# Mutational analysis of a nanobody interface with NsrR

NsrR is a helix-turn-helix transcriptional repressor that regulates the bacterial response to nitric oxide. The site examined here comprised helical surfaces and their adjoining loops, where charged and hydrophobic side chains lay close together.

Target sequence: MLSQKAKYALKALLYLASQEENHISRTIEIAEGANIPKKFLEQILLDLKRAHFVSSKQGKMGGYYLVKSKNEITLADIHRLFDGAIALLPCASLNFYERCIDCKTESECSLRQGLVLIRDETLKAMEGITVASLVHK

Starting nanobody (VHH) sequence: QVKLQESGGGLVQPGESLTLSCAVSVRIDSILTTGWYRQAPGKQREMVASINFNGRAMYLDSVKGRFTVSRDNTKNTVKLQMNSLKPEDTAIYYCNAFRNDGGVFYDYWGQGTQVTVSS

Predicted structure:
Amino acid sequence: MLSQKAKYALKALLYLASQEENHISRTIEIAEGANIPKKFLEQILLDLKRAHFVSSKQGKMGGYYLVKSKNEITLADIHRLFDGAIALLPCASLNFYERCIDCKTESECSLRQGLVLIRDETLKAMEGITVASLVHK
Amino acid sequence: QVKLQESGGGLVQPGESLTLSCAVSVRIDSILTTGWYRQAPGKQREMVASINFNGRAMYLDSVKGRFTVSRDNTKNTVKLQMNSLKPEDTAIYYCNAFRNDGGVFYDYWGQGTQVTVSS
């Protein structure tokens, strides 16, 4: 489930991706253009910068721009950044794995096998949704 | 908690190479970005090299082409290959991990390893 922070991050990325390739967007421009409260947007942009999705220029002509192609940023990326594991249980997680304490062997756990299947289909769908695919052109 | 342990620092001559290694106490694929910062005496800590969960690396301009950051998910390690070292690279090098723990972003730091390039 996408958090409010992840939703606003996606909206900010969609705004940046809809701009001309060399456009550098000020925070107020993004907030107004994507309908995002400024108080949340400032921290979200810093988190996106720290994760290498956006960068910034300083100065009065400064602002933010995408550092990754809009074709390379997926819904799965944003979910992982802000919300963590996609799996329904930690023992089925790729990136936030924790062993189930009540399973003797993971390879023989039929519950885990079913949850891994759900995770894989969910991840495949989310990896197939790029920022570019969501931009109206 | 995430524990980070650096190794591989030392004293070298200009033009030589070093490899720094950082052992991470959690699965490295649970980390959003990881890499290396450095701090020379009397200066502020600066990012040297960082790699995100998709494998995209970013570098300080003065080290581009000389330094390479990498992750090894199997060994739970982060490495910094430092080639063509210069006296201005002398600093304490810190391993860093940036992680989302339950909706809160945290930075975790190692204790640092000294790199000295003789002048």
């Amino acid at each position: 489930m996408l958090s409010q922070k992840a939703k606003y991050a996606l909206k900010a990325l969609l705004y940046l991706a809809s701009q001309e390739e060399n456009h550098i967007s000020r925070t107020i421009e993004i907030a107004e253009g994507a309908n995002i409260p400024k108080k949340f947007l400032e921290q979200i942009l810093l988190d996106l910068k720290r994760a290498h999705f956006v960068s910034s220029k300083q100065g009065k002509m400064g602002g933010y721009y995408l550092v990754k192609s809009k074709n390379e940023i997926t819904l799965a990326d944003i979910h992982r950044l802000f919300d963590g594991a996609i799996a329904l249980l930690p023992c089925a997680s790729l990136n936030f794995y924790e062993r189930c304490i009540d399973c003797k062997t993971e390879s023989e756990c039929s519950l885990r096998q079913g949850l891994v299947l759900i995770r894989d289909e969910t991840l495949k769908a989310m990896e197939g949704i790029t920022v570019a695919s969501l931009v109206h052109k | 908690q995430v524990k980070l342990q650096e190794s591989g620092g030392g004293l070298v001559q200009p033009g030589e190479s070093l490899t720094l290694s950082c052992a991470v106490s959690v699965r490295i694929d649970s980390i959003l970005t990881t890499g290396w910062y450095r701090q020379a005496p009397g200066k502020q800590r600066e990012m040297v090299a960082s790699i995100n969960f998709n494998g995209r690396a970013m570098y300080l301009d003065s080290v581009k082409g000389r330094f390479t950051v990498s992750r090894d998910n199997t060994k739970n390690t982060v490495k910094l290959q430092m080639n063509s070292l210069k006296p201005e690279d002398t600093a304490i090098y810190y391993c860093n991990a940036f992680r989302n723990d339950g909706g809160v972003f945290y930075d975790y730091w190692g204790q640092g390893t000294q790199v000295t390039v003789s002048s």

All structures and binding outcomes described here were computational predictions, and none was measured. Residues are numbered sequentially along each chain, without an antibody numbering scheme.

In the starting model, the nanobody's CDR1 loop lay against target A51, R80 and L81. CDR2 gathered around target H52 and extended to D77, while CDR3 met target D47, R50, L81 and F82. Each trial introduced a mutation into the best design so far and was judged against that design.

## The surface around target H52 and R50

In trial 1, S50N was predicted to destabilize the complex. Binder S50, in CDR2, had formed a hydrogen bond with target H52. Asparagine is also polar, but its longer side chain may have been unable to reproduce that geometry. The variant could not be placed reliably on the target, so its own contacts remained unknown.

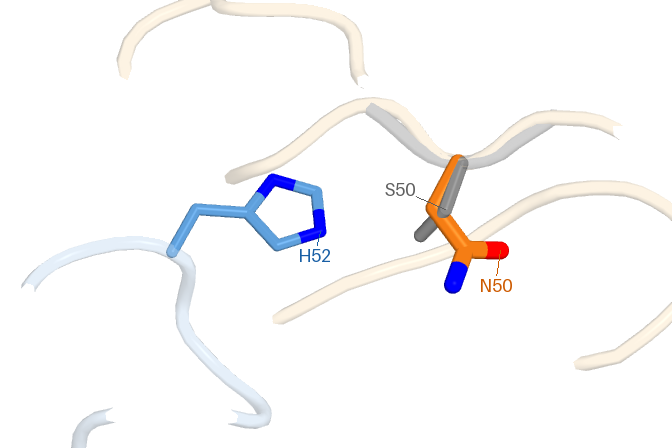
S50N overlaid on the earlier pose beside target H52, with the old side chain in gray, the new one in orange and the target in blue. The close-ups each come from a single predicted structure, whose polar contacts are dashed; only those that persist from model to model count as bonds in the text.

The modelled interface deteriorated with F98E in trial 2. Binder F98, in CDR3, had rested against target R50. Although glutamate can pair with arginine, no dependable binding arrangement emerged, suggesting that an opposite charge did not compensate for the loss of the aromatic ring.

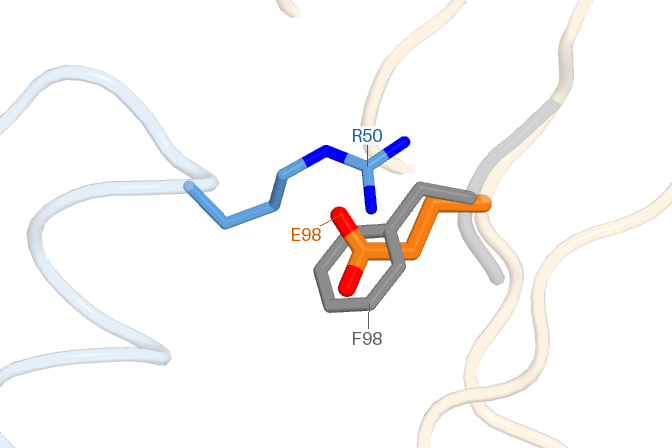
F98E superimposed on the earlier pose, with target R50.

Trial 3 tested F98H, which was also predicted to destabilize the complex. Histidine retained a flat ring that might have lain against target R50, but the variant's position was uncertain. Its smaller, more polar ring was plausibly a poorer packing surface than that of phenylalanine.

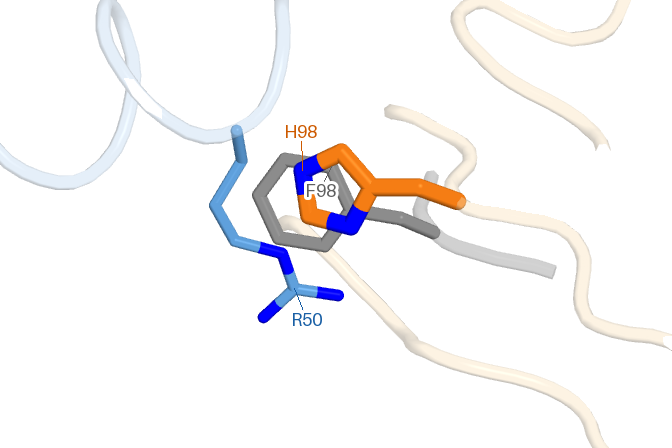
F98H beside target R50.

With D107S, in trial 4, the modelled interface deteriorated. Binder D107, in CDR3, had formed a salt bridge with target R50, which a short, neutral serine could not supply. No trustworthy pose was obtained, and the loss of charge pairing was the likeliest explanation.

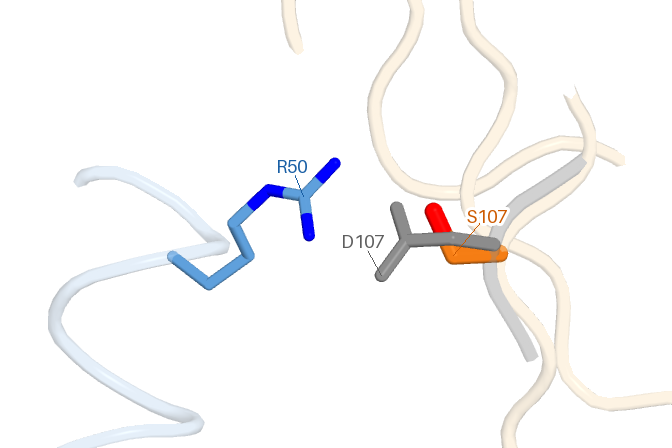
D107S overlaid on the earlier pose, with target R50.

## The target backbone at L81 and F82 and the R50 to H52 segment

In trial 5, N100S was predicted to make the complex less stable. Binder N100, in CDR3, had hydrogen bonded to the backbone of target L81 and F82. Backbone groups have little freedom to move toward a new partner, so serine may have been too short to reach them, although the model was too uncertain to show this.

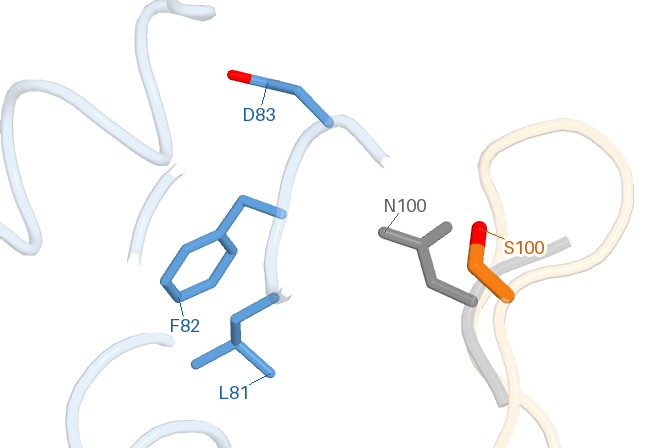
N100S superimposed on the earlier pose near target L81, F82 and D83.

I51Y, in trial 6, caused the modelled interface to deteriorate. Binder I51, in CDR2, had only grazed target H52, and the variant had no well-defined placement, so the contacts did not explain the result. The bulky tyrosine might have disturbed the loop itself.

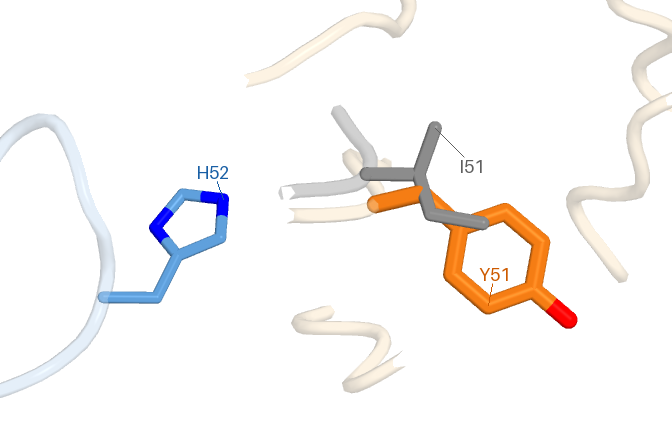
I51Y beside target H52.

Trial 7 introduced N100M, with a predicted loss of stability. Methionine had ample length but lacked the amide that had bonded to the backbone of target L81 and F82, and the binding mode was unresolved. Together with the serine result, this suggested that the position required both suitable reach and hydrogen-bonding capacity.

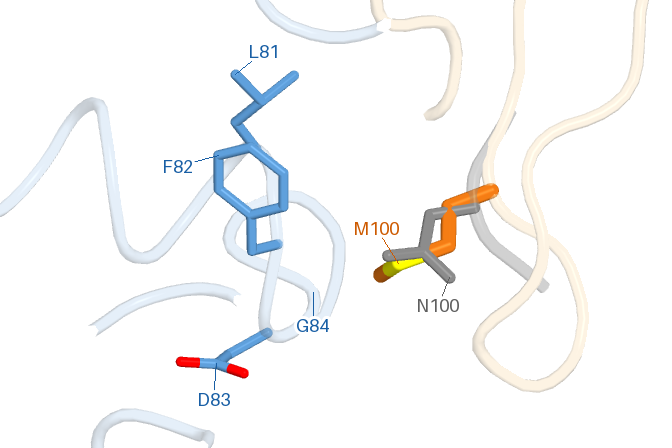
N100M with target L81, F82, D83 and G84.

In trial 8, T33S was predicted to destabilize the complex. Binder T33, in CDR1, had packed against target A51. Serine preserved the hydroxyl but lacked the methyl group, which pointed to the nonpolar part of threonine as the useful one. The variant gave no reliable structure in which to check this inference.

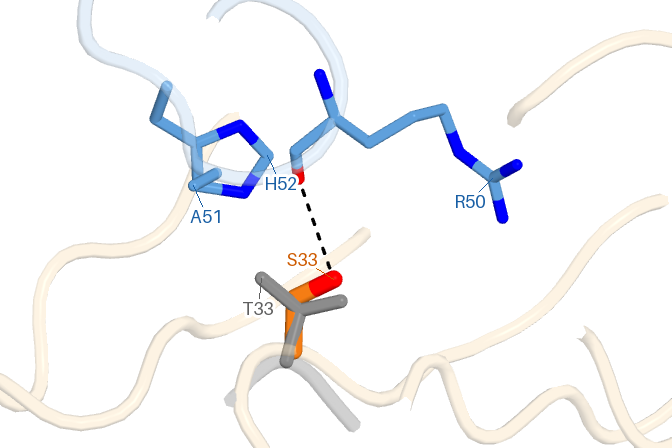
T33S near target R50, A51 and H52.

The modelled interface deteriorated with N96R in trial 9. Binder N96, in CDR3, had made a hydrogen bond with target R50. Its replacement was both larger and positively charged, so crowding or repulsion could have accounted for the lack of a convincing pose.

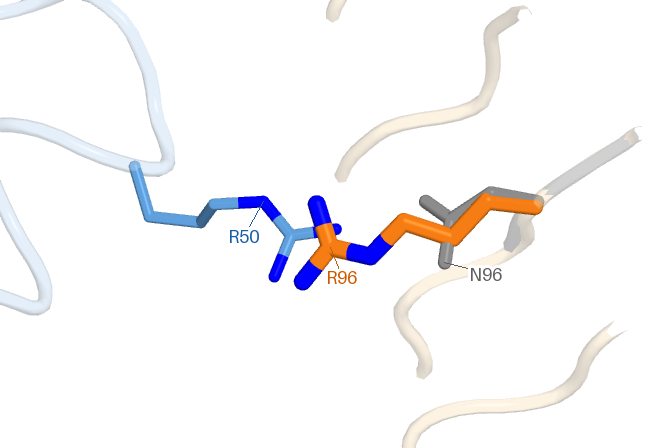
N96R overlaid on the earlier pose, with target R50.

D107R, in trial 10, was likewise predicted to destabilize the complex. It reversed the charge that had paired with target R50, and the nanobody's placement became uncertain. Since neither serine nor arginine substituted for aspartate, the negative charge appeared important. The starting sequence remained the best design so far.

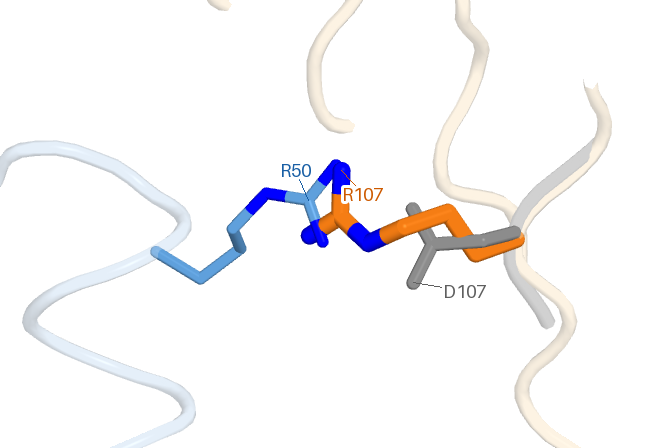
D107R superimposed on the earlier pose, with target R50.

## The helical face around target A51

In trial 11, T33V improved the modelled interface and was carried forward. Whereas threonine had packed against target A51, valine made only light contact with target R50, A51 and H52, so closer packing did not explain the gain. Valine resembles threonine in shape but has a methyl in place of the hydroxyl. A preference for a small, branched, nonpolar residue would account for both this result and that of serine.

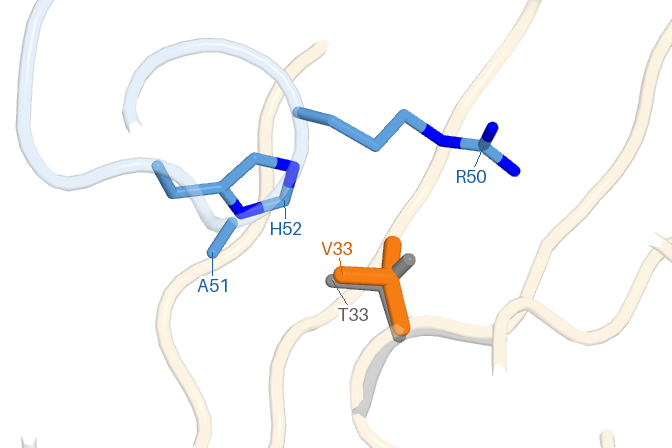
T33V with target R50, A51 and H52.

F98Q, in trial 12, was predicted to destabilize the complex severely. It removed the ring that had lain against target R50, and no credible pose was found. As with glutamate and histidine, a more polar side chain seemed unable to replace the hydrophobic face of phenylalanine.

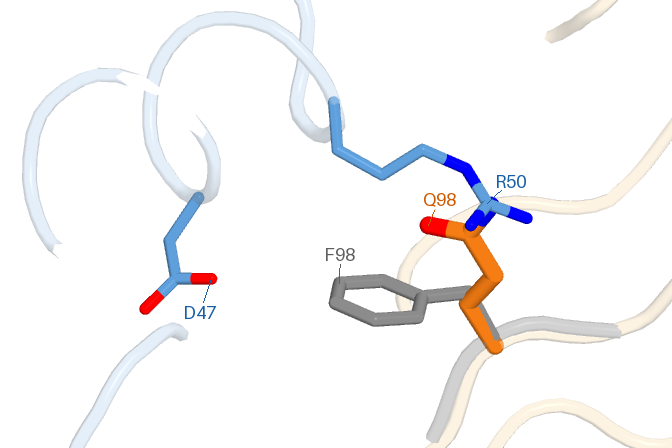
F98Q overlaid on the earlier pose near target D47 and R50.

F98W, in trial 13, was predicted to stabilize the complex substantially. Phenylalanine had packed against target R50, and tryptophan preserved that contact while extending to target D47, A51 and L81. Its larger ring system probably covered more of the surface between the two helical segments, consistent with the poor results for smaller, polar replacements. T33V/F98W became the best design so far.

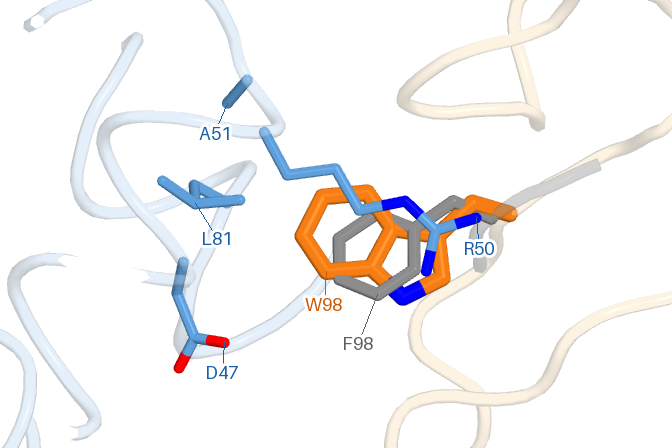
F98W among target D47, R50, A51 and L81.

## The target H52 loop and the D77 to R80 patch

In trial 14, A57T left the modelled interface essentially unchanged and was not retained. Both alanine and threonine at this CDR2 position merely brushed target H52. Elsewhere, the backbone of binder D29 gained a hydrogen bond to target N95, which illustrated that an added contact need not improve the prediction.

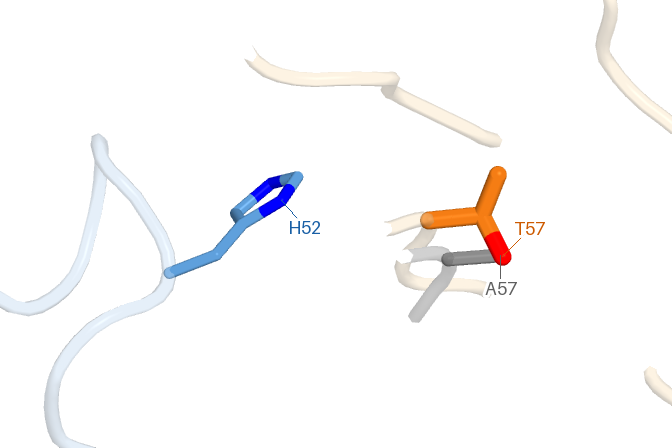
A57T beside target H52.

With V33Q, in trial 15, the modelled interface deteriorated sharply. In place of valine's light contacts with target R50, A51 and H52, glutamine hydrogen bonded to the backbone and side chain of target R80, and the nanobody shifted. Binder F53 lost its packing against target F53, binder N54 its hydrogen bond to target D77, and the backbone of binder R56 its bond to target H52. The long polar residue apparently found partners at the expense of CDR2, again favoring a compact nonpolar side chain here.

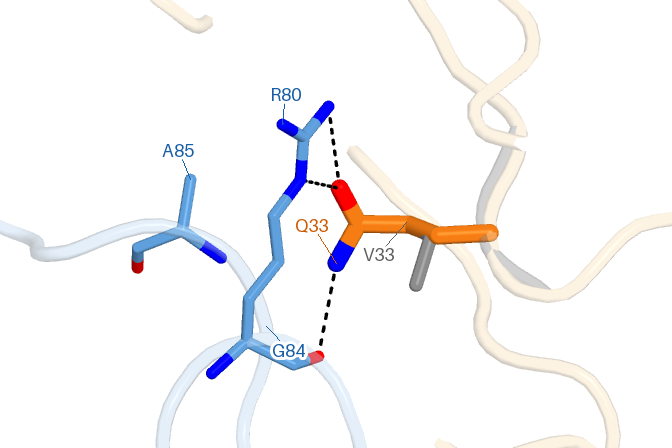
V33Q with target R80, G84 and A85, the earlier binder being overlaid on the new pose.

Trial 16 tested F53R, which was predicted to destabilize the complex greatly. Binder F53, in CDR2, had nestled against target F53, D77 and R80. Arginine kept only the packing with R80 and brought a like charge close to it. Binder D29 lost its backbone hydrogen bond to target R80, and binder L32 its packing there. New contacts, from binder R27 to the backbone of target L94 and from binder S30 to target F96, did not compensate. Repulsion and lost aromatic packing probably both contributed.

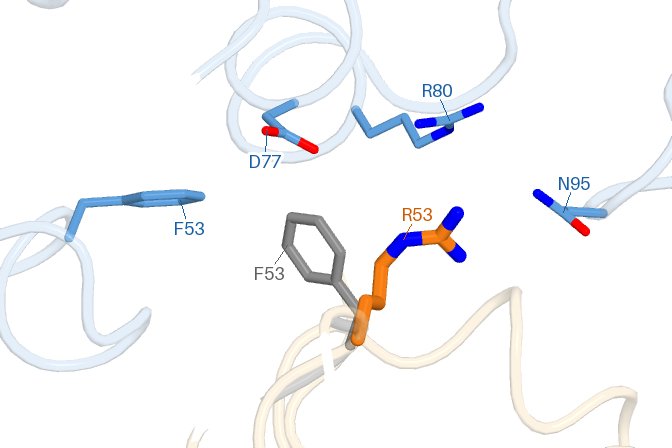
Binder mutation F53R with target F53, D77, R80 and N95.

The modelled interface improved with R56S in trial 17. In the starting model, binder R56 in CDR2 had reached target V67 and K68, but in the best design so far it only packed against target H52 and bonded to it through its own backbone. Serine maintained these interactions and added a side-chain hydrogen bond to H52. That bond, perhaps with the removal of a long, flexible side chain, could explain the gain. T33V/F98W/R56S was carried forward.

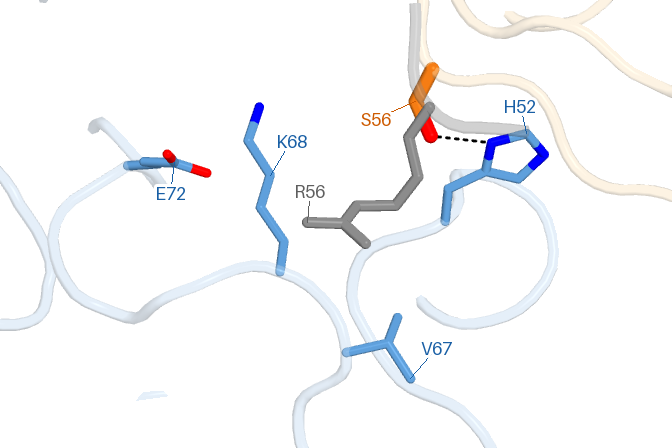
R56S with target H52, V67, K68 and E72.

In trial 18, F53G produced a large predicted destabilization. The packing against target F53, D77 and R80 disappeared, glycine made no persistent contact, and binder N54 lost its hydrogen bond to target D77. Because glycine introduced no charge, the result suggested that the ring itself mattered, although greater loop flexibility may also have played a part.

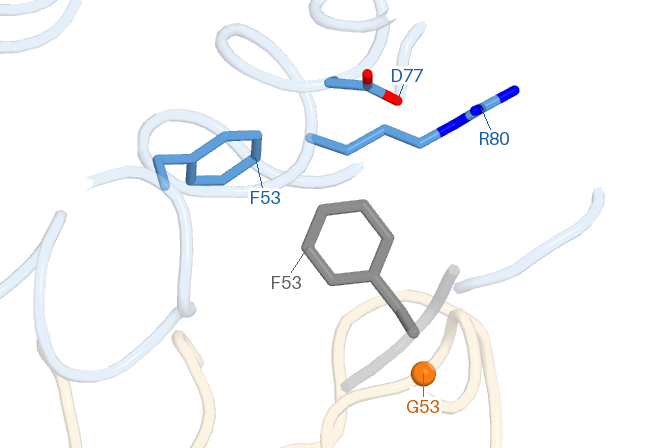
Binder mutation F53G with target F53, D77 and R80.

## The interface as a whole

The best design overall was T33V/F98W/R56S. Its interface was modelled with confidence and was predicted to be far more stable than that of the starting nanobody.

Final sequence: QVKLQESGGGLVQPGESLTLSCAVSVRIDSILVTGWYRQAPGKQREMVASINFNGSAMYLDSVKGRFTVSRDNTKNTVKLQMNSLKPEDTAIYYCNAWRNDGGVFYDYWGQGTQVTVSS

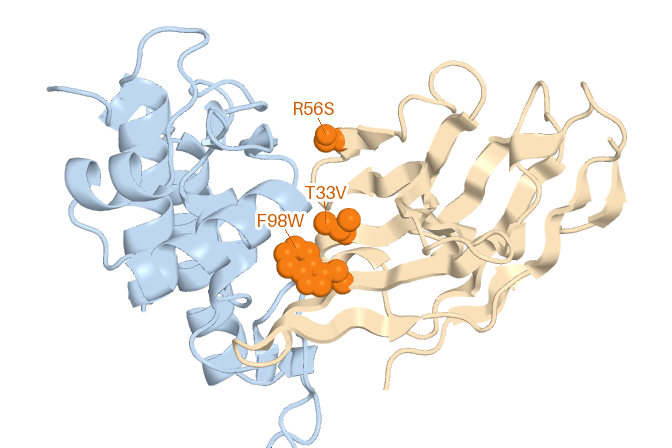
The final complex, with the target in pale blue, the binder in pale orange and the side chains changed by T33V/F98W/R56S as orange spheres.

The predictions favored aromatic anchors supported by well-matched polar contacts. Binder position 98 did best with tryptophan, spanning target D47, R50, A51 and L81, and binder position 53 with phenylalanine, against target F53, D77 and R80. Target R50 was best served by the negative charge of binder D107 and the neutral amide of binder N96. Target H52 favored small hydroxyl side chains at binder positions 50 and 56, and the target backbone at L81 and F82 favored binder N100. Compact, nonpolar valine suited binder position 33. Binder D29, L32, N52, N54, M58 and F105 also made contacts, but their preferences were not tested.

The predictions disfavored positive charge facing target R50 or R80, smaller or more polar replacements for the aromatic anchors, polar residues at binder position 33 and a bulky ring at binder position 51. A new hydrogen bond appeared worthwhile only where the surrounding contacts were preserved.